# Mutating a minibinder against an Rrf2 family regulator

A methionine at the very start of the target's chain lends its flexible, nonpolar side chain to an otherwise largely helical binding site. The target is an Rrf2 family transcriptional regulator from Gemmatimonadota, possibly a single domain of it, and the binder is a helical miniprotein of 73 residues. Every structure here is a model, and each gain, loss or neutral effect is a computed estimate rather than a measurement.

Target sequence: MSRTAEHAVRALLYLAVNGPESVKASTIARELGAPANYMSKTLHALASAGILSSRRGPTGGFRLDVDPDRLTLADIIEVVDDPAPKDMCLVGNARCSDRTPCALHGRWKKVSNRVWEPLRSTTLADLLDGAGTTTT

Starting binder: GKEEAEKILRMKEEAIEKVNSMSDEELRKEFPKVAEEYKENPKYAVVYFWAMIQITYVLKKRRERKEKKNKNQ

Computed backbone of the complex, before any changes:
Amino acid sequence: MSRTAEHAVRALLYLAVNGPESVKASTIARELGAPANYMSKTLHALASAGILSSRRGPTGGFRLDVDPDRLTLADIIEVVDDPAPKDMCLVGNARCSDRTPCALHGRWKKVSNRVWEPLRSTTLADLLDGAGTTTT
Amino acid sequence: GKEEAEKILRMKEEAIEKVNSMSDEELRKEFPKVAEEYKENPKYAVVYFWAMIQITYVLKKRRERKEKKNKNQ
Repeated sequence: MSRTAEHAVRALLYLAVNGPESVKASTIARELGAPANYMSKTLHALASAGILSSRRGPTGGFRLDVDPDRLTLADIIEVVDDPAPKDMCLVGNARCSDRTPCALHGRWKKVSNRVWEPLRSTTLADLLDGAGTTTT
Repeated sequence: GKEEAEKILRMKEEAIEKVNSMSDEELRKEFPKVAEEYKENPKYAVVYFWAMIQITYVLKKRRERKEKKNKNQ
């Protein structure tokens, strides 16, 4: 999970808590401590994917356009990150695959699934519950 | 490099094992501690954010298993 994906998830959590009203990219960037141009680019990518809607004008901004219970973390990562991680192999082999396996291919495939299973199974709504609410 | 990638992977594996060994109550107490480490440790922030995800996932799976068991009862 990249820094970009981390910021995307945090922006979506912010919008889920502060919805249903649209929030400007500059407001989100300020609240998260992220550069404004970078945040705007990330939010537009999420809007192009249909995760957010955007509205122009003085009252415009971004809001969630999907049910948080149905949006997985893997969905977010695939929108904002390159889906093919640049480091596919633990031992520095750039292209580890079933066709060109390294000595650790089987172990790496097993570990990779353990990393991705939580991402495919955890929704934005699950994080909202974990991040500050399930508490007491 | 290679050494840092191995360290990060080992930290993620250790987090998975630790979280799986903890009770639901222990996990709920652990979550804010991990969130604090996330804020205080930018070098490994991605590992601590991963740990928060793992806690959330484990609590969800345990709740789903209990609900399935109760429904079958």

The binder's third helix supplies much of the starting interface, with Phe49, Trp50 and Ile53 lying against a nonpolar patch that includes the target's Met1, Val9, Leu73, Val115, Pro118 and Leu119. Its first two helices add contacts on either side. Each trial makes one mutation in the working design, the best sequence so far, and only a variant that ranks higher replaces it.

## 1. Position 56, threonine to isoleucine

With isoleucine in place of Thr56, on the binder's third helix, predicted affinity increases greatly. Threonine rests against the target's Asp126 and Leu127; isoleucine keeps these neighbors and also reaches Gly130. Trading a hydroxyl for more hydrocarbon probably suits the leucine and the open surface beside the glycine. Contacts shift elsewhere too, with the binder's Phe49 now meeting the target's Arg10. This variant becomes the working design.

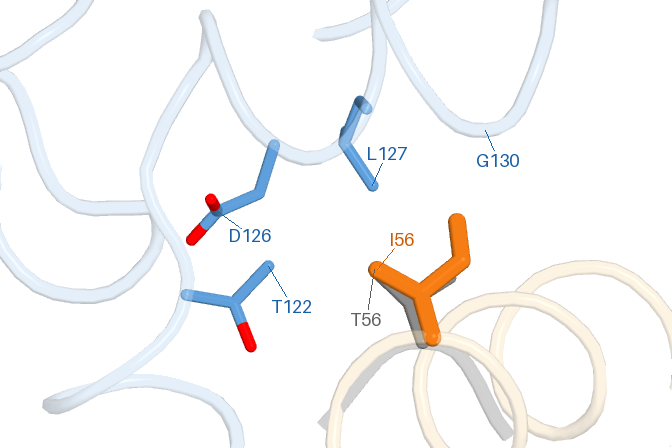
Isoleucine (orange) in place of Thr56 (gray), with the target's Thr122, Asp126, Leu127 and Gly130 in blue. In every panel, a dashed line is a polar contact in that particular model; a bond that most other predictions lack is treated as absent in the text.

## 2. Position 60, lysine to alanine

Alanine in place of Lys60, one turn farther along, is predicted to be severely damaging. The lysine forms a salt bridge with the target's Asp126 and a hydrogen bond to the backbone of Ser121. A methyl group can do neither, which may explain why the variant finds no reliable binding position. Lys60 stays.

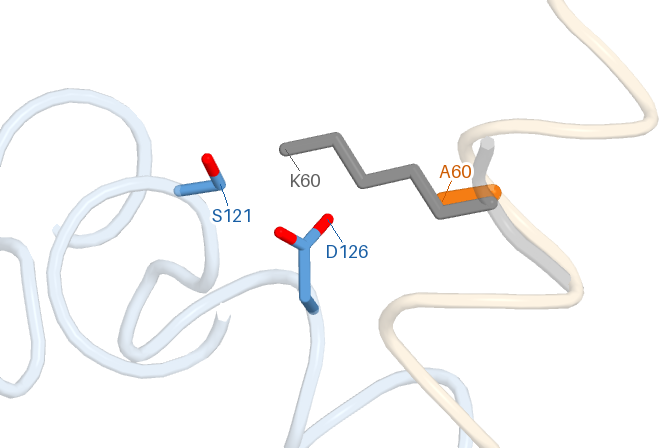
Alanine in place of Lys60, overlaid on the earlier pose beside the target's Ser121 and Asp126.

## 3. Position 9, leucine to asparagine

Putting asparagine in place of Leu9, on the binder's first helix, is predicted to destabilize the complex greatly. Leucine lies against the target's Val111, whereas the variant cannot be placed with confidence. A polar amide is probably a poor partner for valine, which offers nothing to replace its hydrogen bonds to water.

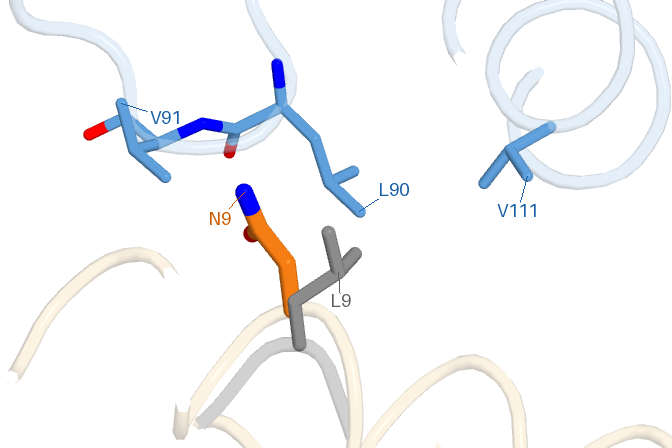
Asparagine in place of Leu9, near the target's Leu90, Val91 and Val111.

## 4. Position 16, isoleucine to leucine

The variant with leucine in place of Ile16, also on the first helix, ranks lower. Both isomers touch the target's Arg114, but the binder's Val46 loses contact with the target's Arg3, and its Ile53 with Leu119. Moving the branch point may subtly alter how the helices sit, though the local contacts do not explain the decline.

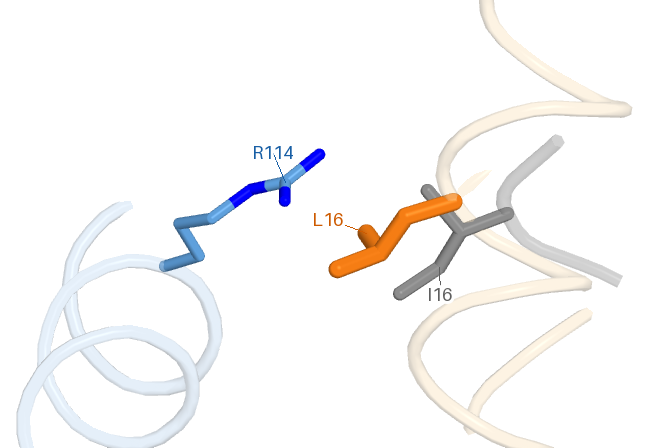
Leucine in place of Ile16, beside the target's Arg114.

## 5. Position 39, lysine to leucine

Predicted affinity decreases sharply with leucine in place of Lys39, on the binder's second helix. The lysine has no consistent contact with the target, yet the variant yields no convincing model of the complex. The contacts offer no explanation; an effect on the binder's own fold is one possibility.

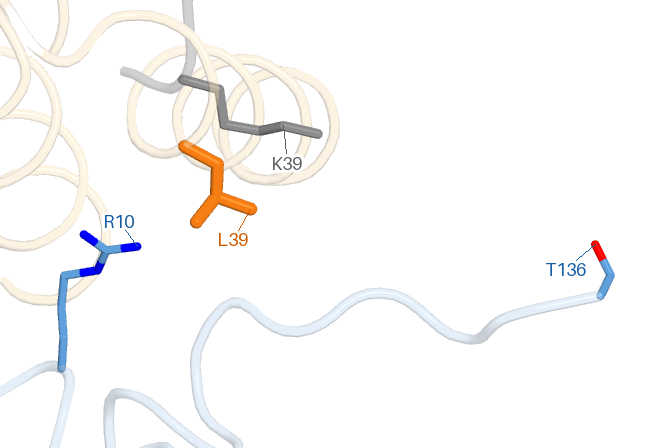
Leucine in place of Lys39, shown with the target's Arg10 and Thr136.

## 6. Position 46, valine to glycine

Glycine in place of Val46, on the third helix, is predicted to be advantageous. Valine presses on the target's Met1 and Arg3, while glycine only grazes Met1. New contacts appear elsewhere: the binder's Lys12 meets the target's Val115, its Glu17 forms a salt bridge with Arg114, and its Arg28 reaches Gly132. Glycine usually weakens a helix, but here removing bulk may let the partners settle together better. Gly46 joins Ile56 in the working design.

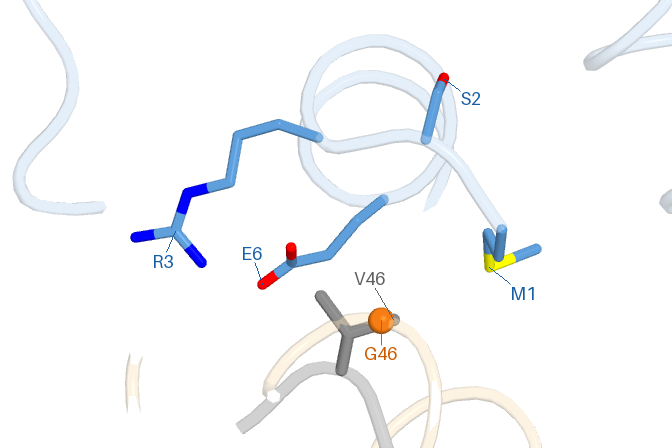
Glycine in place of Val46, next to the target's Met1, Ser2, Arg3 and Glu6.

## 7. Position 6, glutamate to arginine

Arginine in place of the binder's Glu6 is predicted to be tolerated. This first-helix glutamate only brushes the target's Val91 and Leu104, and arginine finds no lasting partner. So marginal a contact may explain why reversing the charge matters little. The working design keeps glutamate.

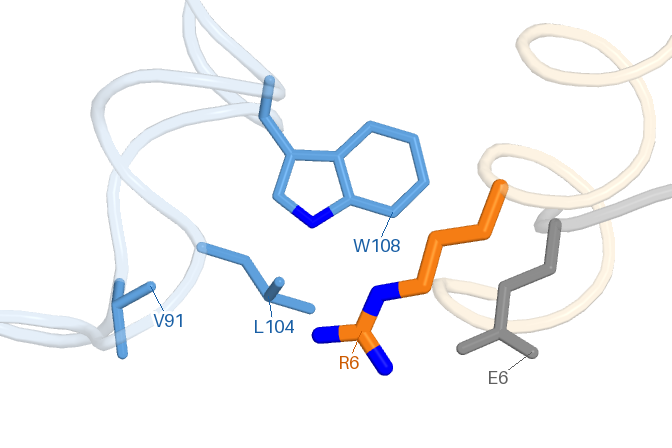
Arginine in place of the binder's Glu6, near the target's Val91, Leu104 and Trp108.

## 8. Position 38, tyrosine to phenylalanine

With phenylalanine in place of Tyr38, on the second helix, the design ranks far lower. Tyrosine lies against the target's Glu6 and hydrogen-bonds to both it and Arg10. Phenylalanine loses Glu6, instead resting on Arg10 and bonding to it through its own backbone, and the binder shifts position. Since only a hydroxyl is removed, a hydrogen-bond donor for the glutamate appears to help hold the binder in place.

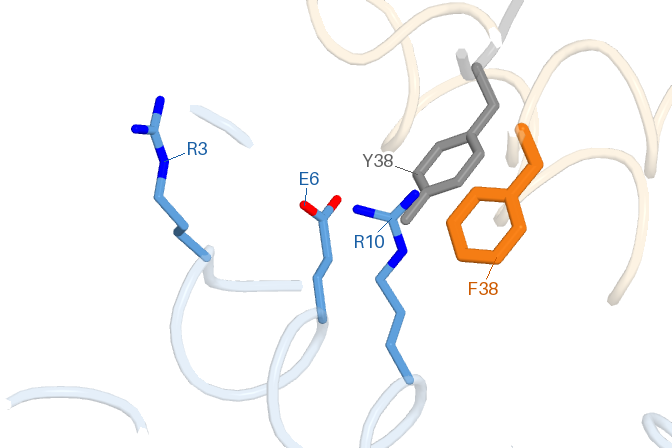
Phenylalanine in place of Tyr38, with the target's Arg3, Glu6 and Arg10.

## 9. Position 9, leucine to glutamate

Glutamate in place of Leu9 is predicted to be very damaging. In the current working design, leucine contacts the target's Leu90 and Val111; with glutamate, no dependable arrangement of the complex emerges. Burying a charge among such side chains is costly, and together with the asparagine result this suggests that the position needs a nonpolar residue.

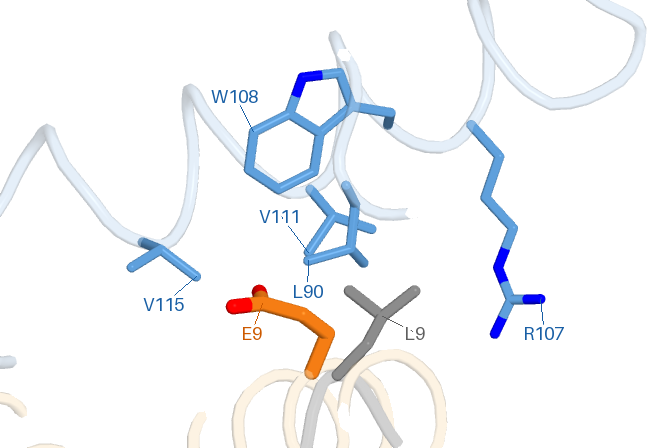
Glutamate in place of Leu9, overlaid on the earlier pose near the target's Leu90, Arg107, Trp108, Val111 and Val115.

## 10. Position 28, arginine to lysine

Lysine in place of Arg28, on the second helix, leaves predicted affinity essentially unchanged. Either residue rests on Gly132 in the target's tail. Both are long and positively charged, and this peripheral contact seems to have no need of arginine's guanidinium group. Arg28 remains.

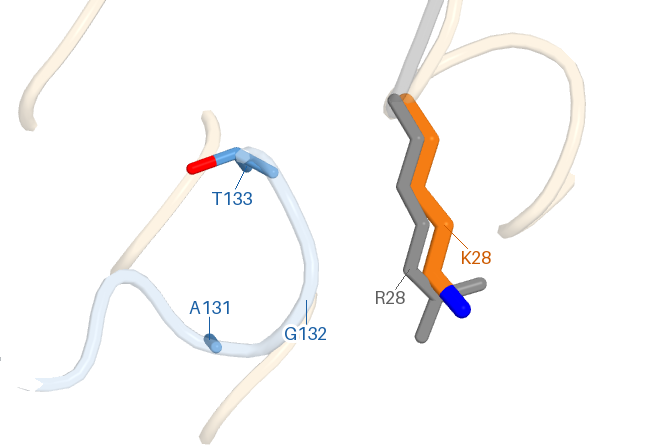
Lysine in place of Arg28, alongside the target's Ala131, Gly132 and Thr133.

## 11. Position 57, tyrosine to asparagine

Asparagine in place of Tyr57, on the third helix, is predicted to be tolerated. The tyrosine covers the target's Glu117 and Pro118. Asparagine keeps the proline contact and hydrogen-bonds to Ser121 and Thr122, while the binder's Lys61 forms a salt bridge with Glu117. The new polar interactions plausibly offset the lost ring. With no net gain, tyrosine stays.

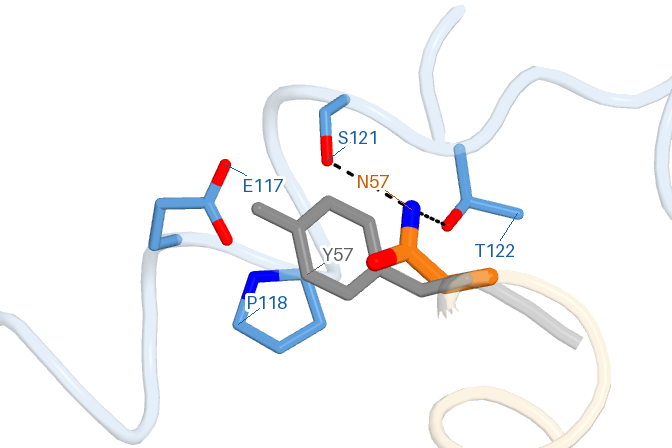
Asparagine in place of Tyr57, near the target's Glu117, Pro118, Ser121 and Thr122.

## 12. Position 12, lysine to tyrosine

Tyrosine in place of Lys12, on the first helix, is predicted to stabilize the complex. Lysine touches only the target's Val115, but tyrosine spans Val111 and Val115 and hydrogen-bonds to the backbone of Met1. The binder's Trp50 also gains contact with the target's Pro118. A broad ring with a polar tip seems well matched to two valines with a backbone partner nearby. Tyr12 enters the working design.

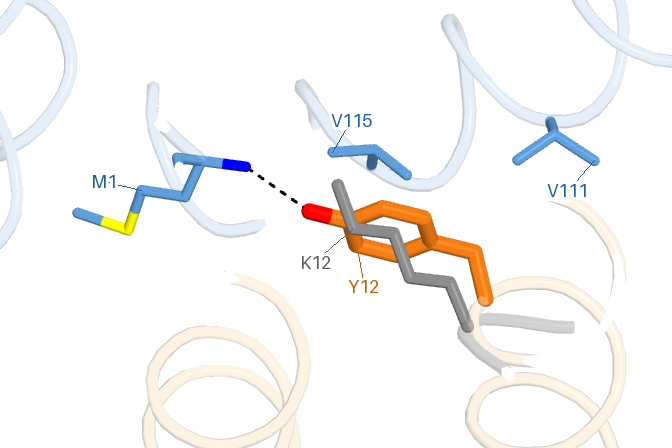
Tyrosine in place of Lys12, with the target's Met1, Val111 and Val115.

## 13. Position 54, glutamine to isoleucine

The design with isoleucine in place of Gln54, on the third helix, ranks much lower. Glutamine hardly meets the target's Pro118, whereas isoleucine sits against it. However, the binder's Trp50 loses the target's Pro118 and Leu119, and its Ile53 loses Thr122. The branched side chain may crowd its neighbors, gaining a local contact at the expense of more valuable ones.

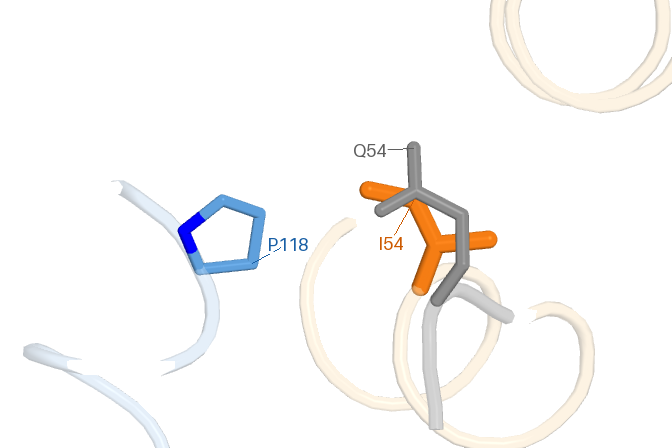
Isoleucine in place of Gln54, beside the target's Pro118.

## 14. Position 38, tyrosine to tryptophan

With tryptophan in place of Tyr38, the design ranks about level. Tryptophan retains the hydrogen bond to the target's Glu6 and lies against both Glu6 and Arg10, although the hydrogen bond to Arg10 disappears. Its ring NH can act as a donor, which phenylalanine's ring cannot, supporting the inference that the bond to glutamate matters most. Tyr38 is retained.

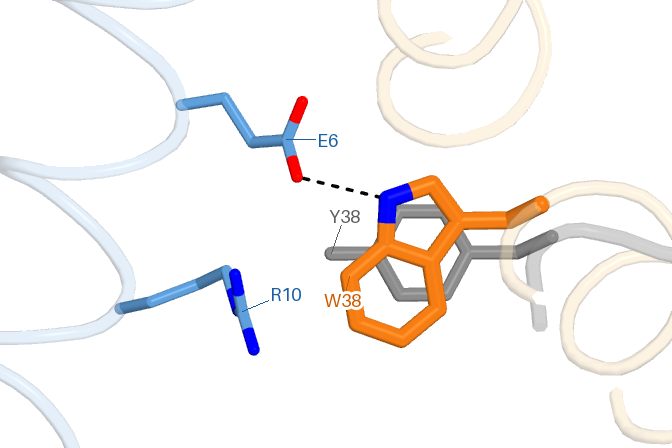
Tryptophan in place of Tyr38, next to the target's Glu6 and Arg10.

## 15. Position 12, tyrosine to isoleucine

Isoleucine in place of Tyr12 is predicted to destabilize the complex severely. It keeps the target's Val111 but loses Val115 and the hydrogen bond to Met1, and the binder's Trp50 comes away from the target's Pro118 and Leu119. Nonpolar character alone appears insufficient. Reach probably matters, since tyrosine and lysine both extend to Val115.

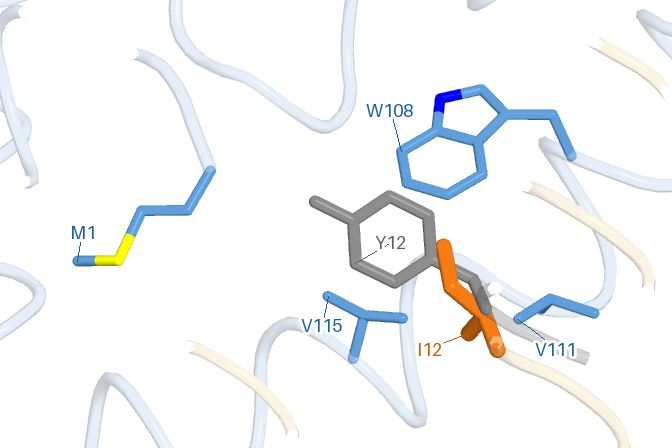
Isoleucine in place of Tyr12, near the target's Met1, Trp108, Val111 and Val115.

## 16. Position 60, lysine to arginine

Arginine in place of Lys60 is predicted to be neutral. It preserves the salt bridge with the target's Asp126 and adds hydrogen bonds to Ser121, while the binder's Ile53 loses touch with Thr122. Set beside the alanine result, this suggests that a long, positive side chain is what counts. The working design keeps lysine.

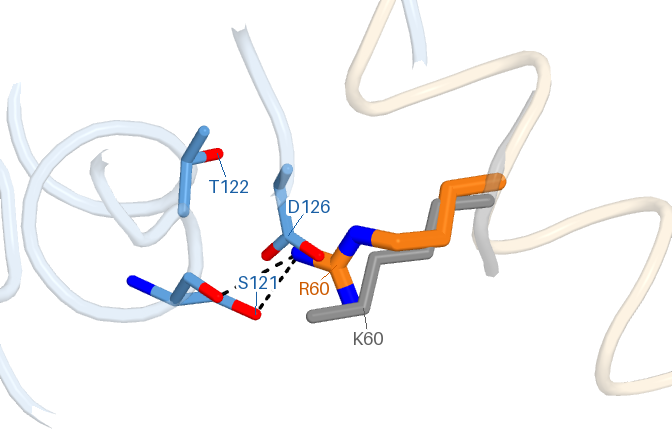
Arginine in place of Lys60, with the target's Ser121, Thr122 and Asp126.

## 17. Position 53, isoleucine to glutamine

With glutamine in place of Ile53, on the third helix, predicted affinity decreases greatly. Isoleucine nestles among the target's Met1, Leu73, Leu119 and Thr122. Glutamine keeps only Leu73 and picks up Leu127. Its amide probably fits poorly in this largely nonpolar pocket, so Ile53 stays.

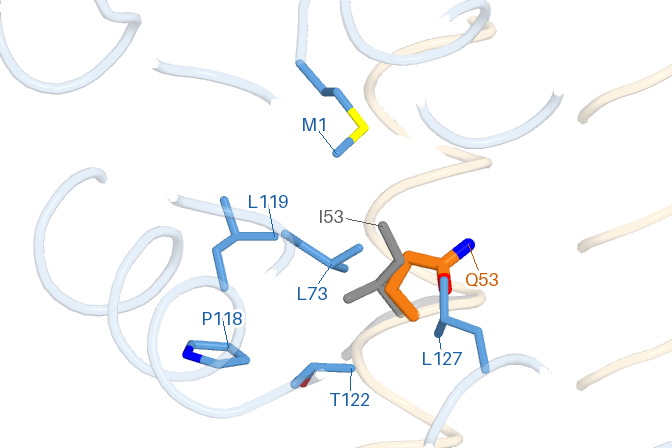
Glutamine in place of Ile53, among the target's Met1, Leu73, Pro118, Leu119, Thr122 and Leu127.

## What this target wants from a binder

The best design comes from trial 12 and carries isoleucine in place of Thr56, glycine in place of Val46 and tyrosine in place of Lys12. It ranks far higher than the starting binder, and its interface is modelled with confidence.

Final binder: GKEEAEKILRMYEEAIEKVNSMSDEELRKEFPKVAEEYKENPKYAGVYFWAMIQIIYVLKKRRERKEKKNKNQ

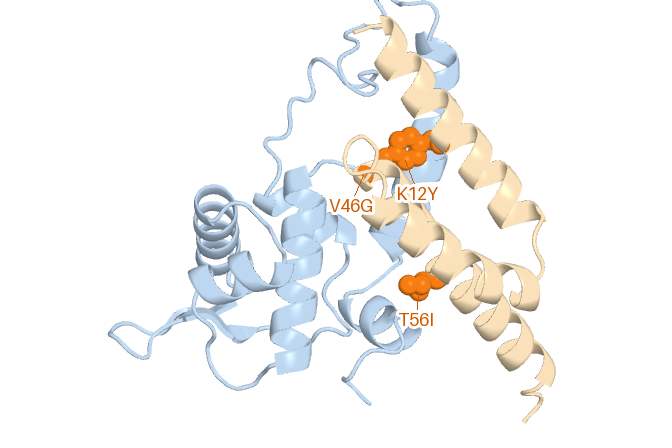
The final complex, with the target in pale blue, the binder in pale orange and the side chains that differ from the start as orange spheres.

The predictions favor nonpolar side chains at the heart of the interface: binder Ile53 against the target's Met1, Leu73 and Leu119, Ile56 against Leu127 and Gly130, and Leu9 against Val111 and its neighbors. The binder's Phe49 and Trp50 also pack extensively, though neither is mutated here. At position 12, tyrosine does best of the residues tried, covering both target valines and reaching the backbone of Met1.

Around this core, the models favor an aromatic hydrogen-bond donor at binder position 38 for the target's Glu6, and lysine or arginine at position 60 for its Asp126. Position 46 does better with glycine than with valine, while positions 6, 28 and 57 accept the alternatives tried.

The predictions argue against polar residues at binder positions 9 and 53, removing the donor at 38 or the positive side chain at 60, and isoleucine at 12 or 54. They also favor keeping Ile16 and Lys39 over leucine, for reasons the contacts leave unclear.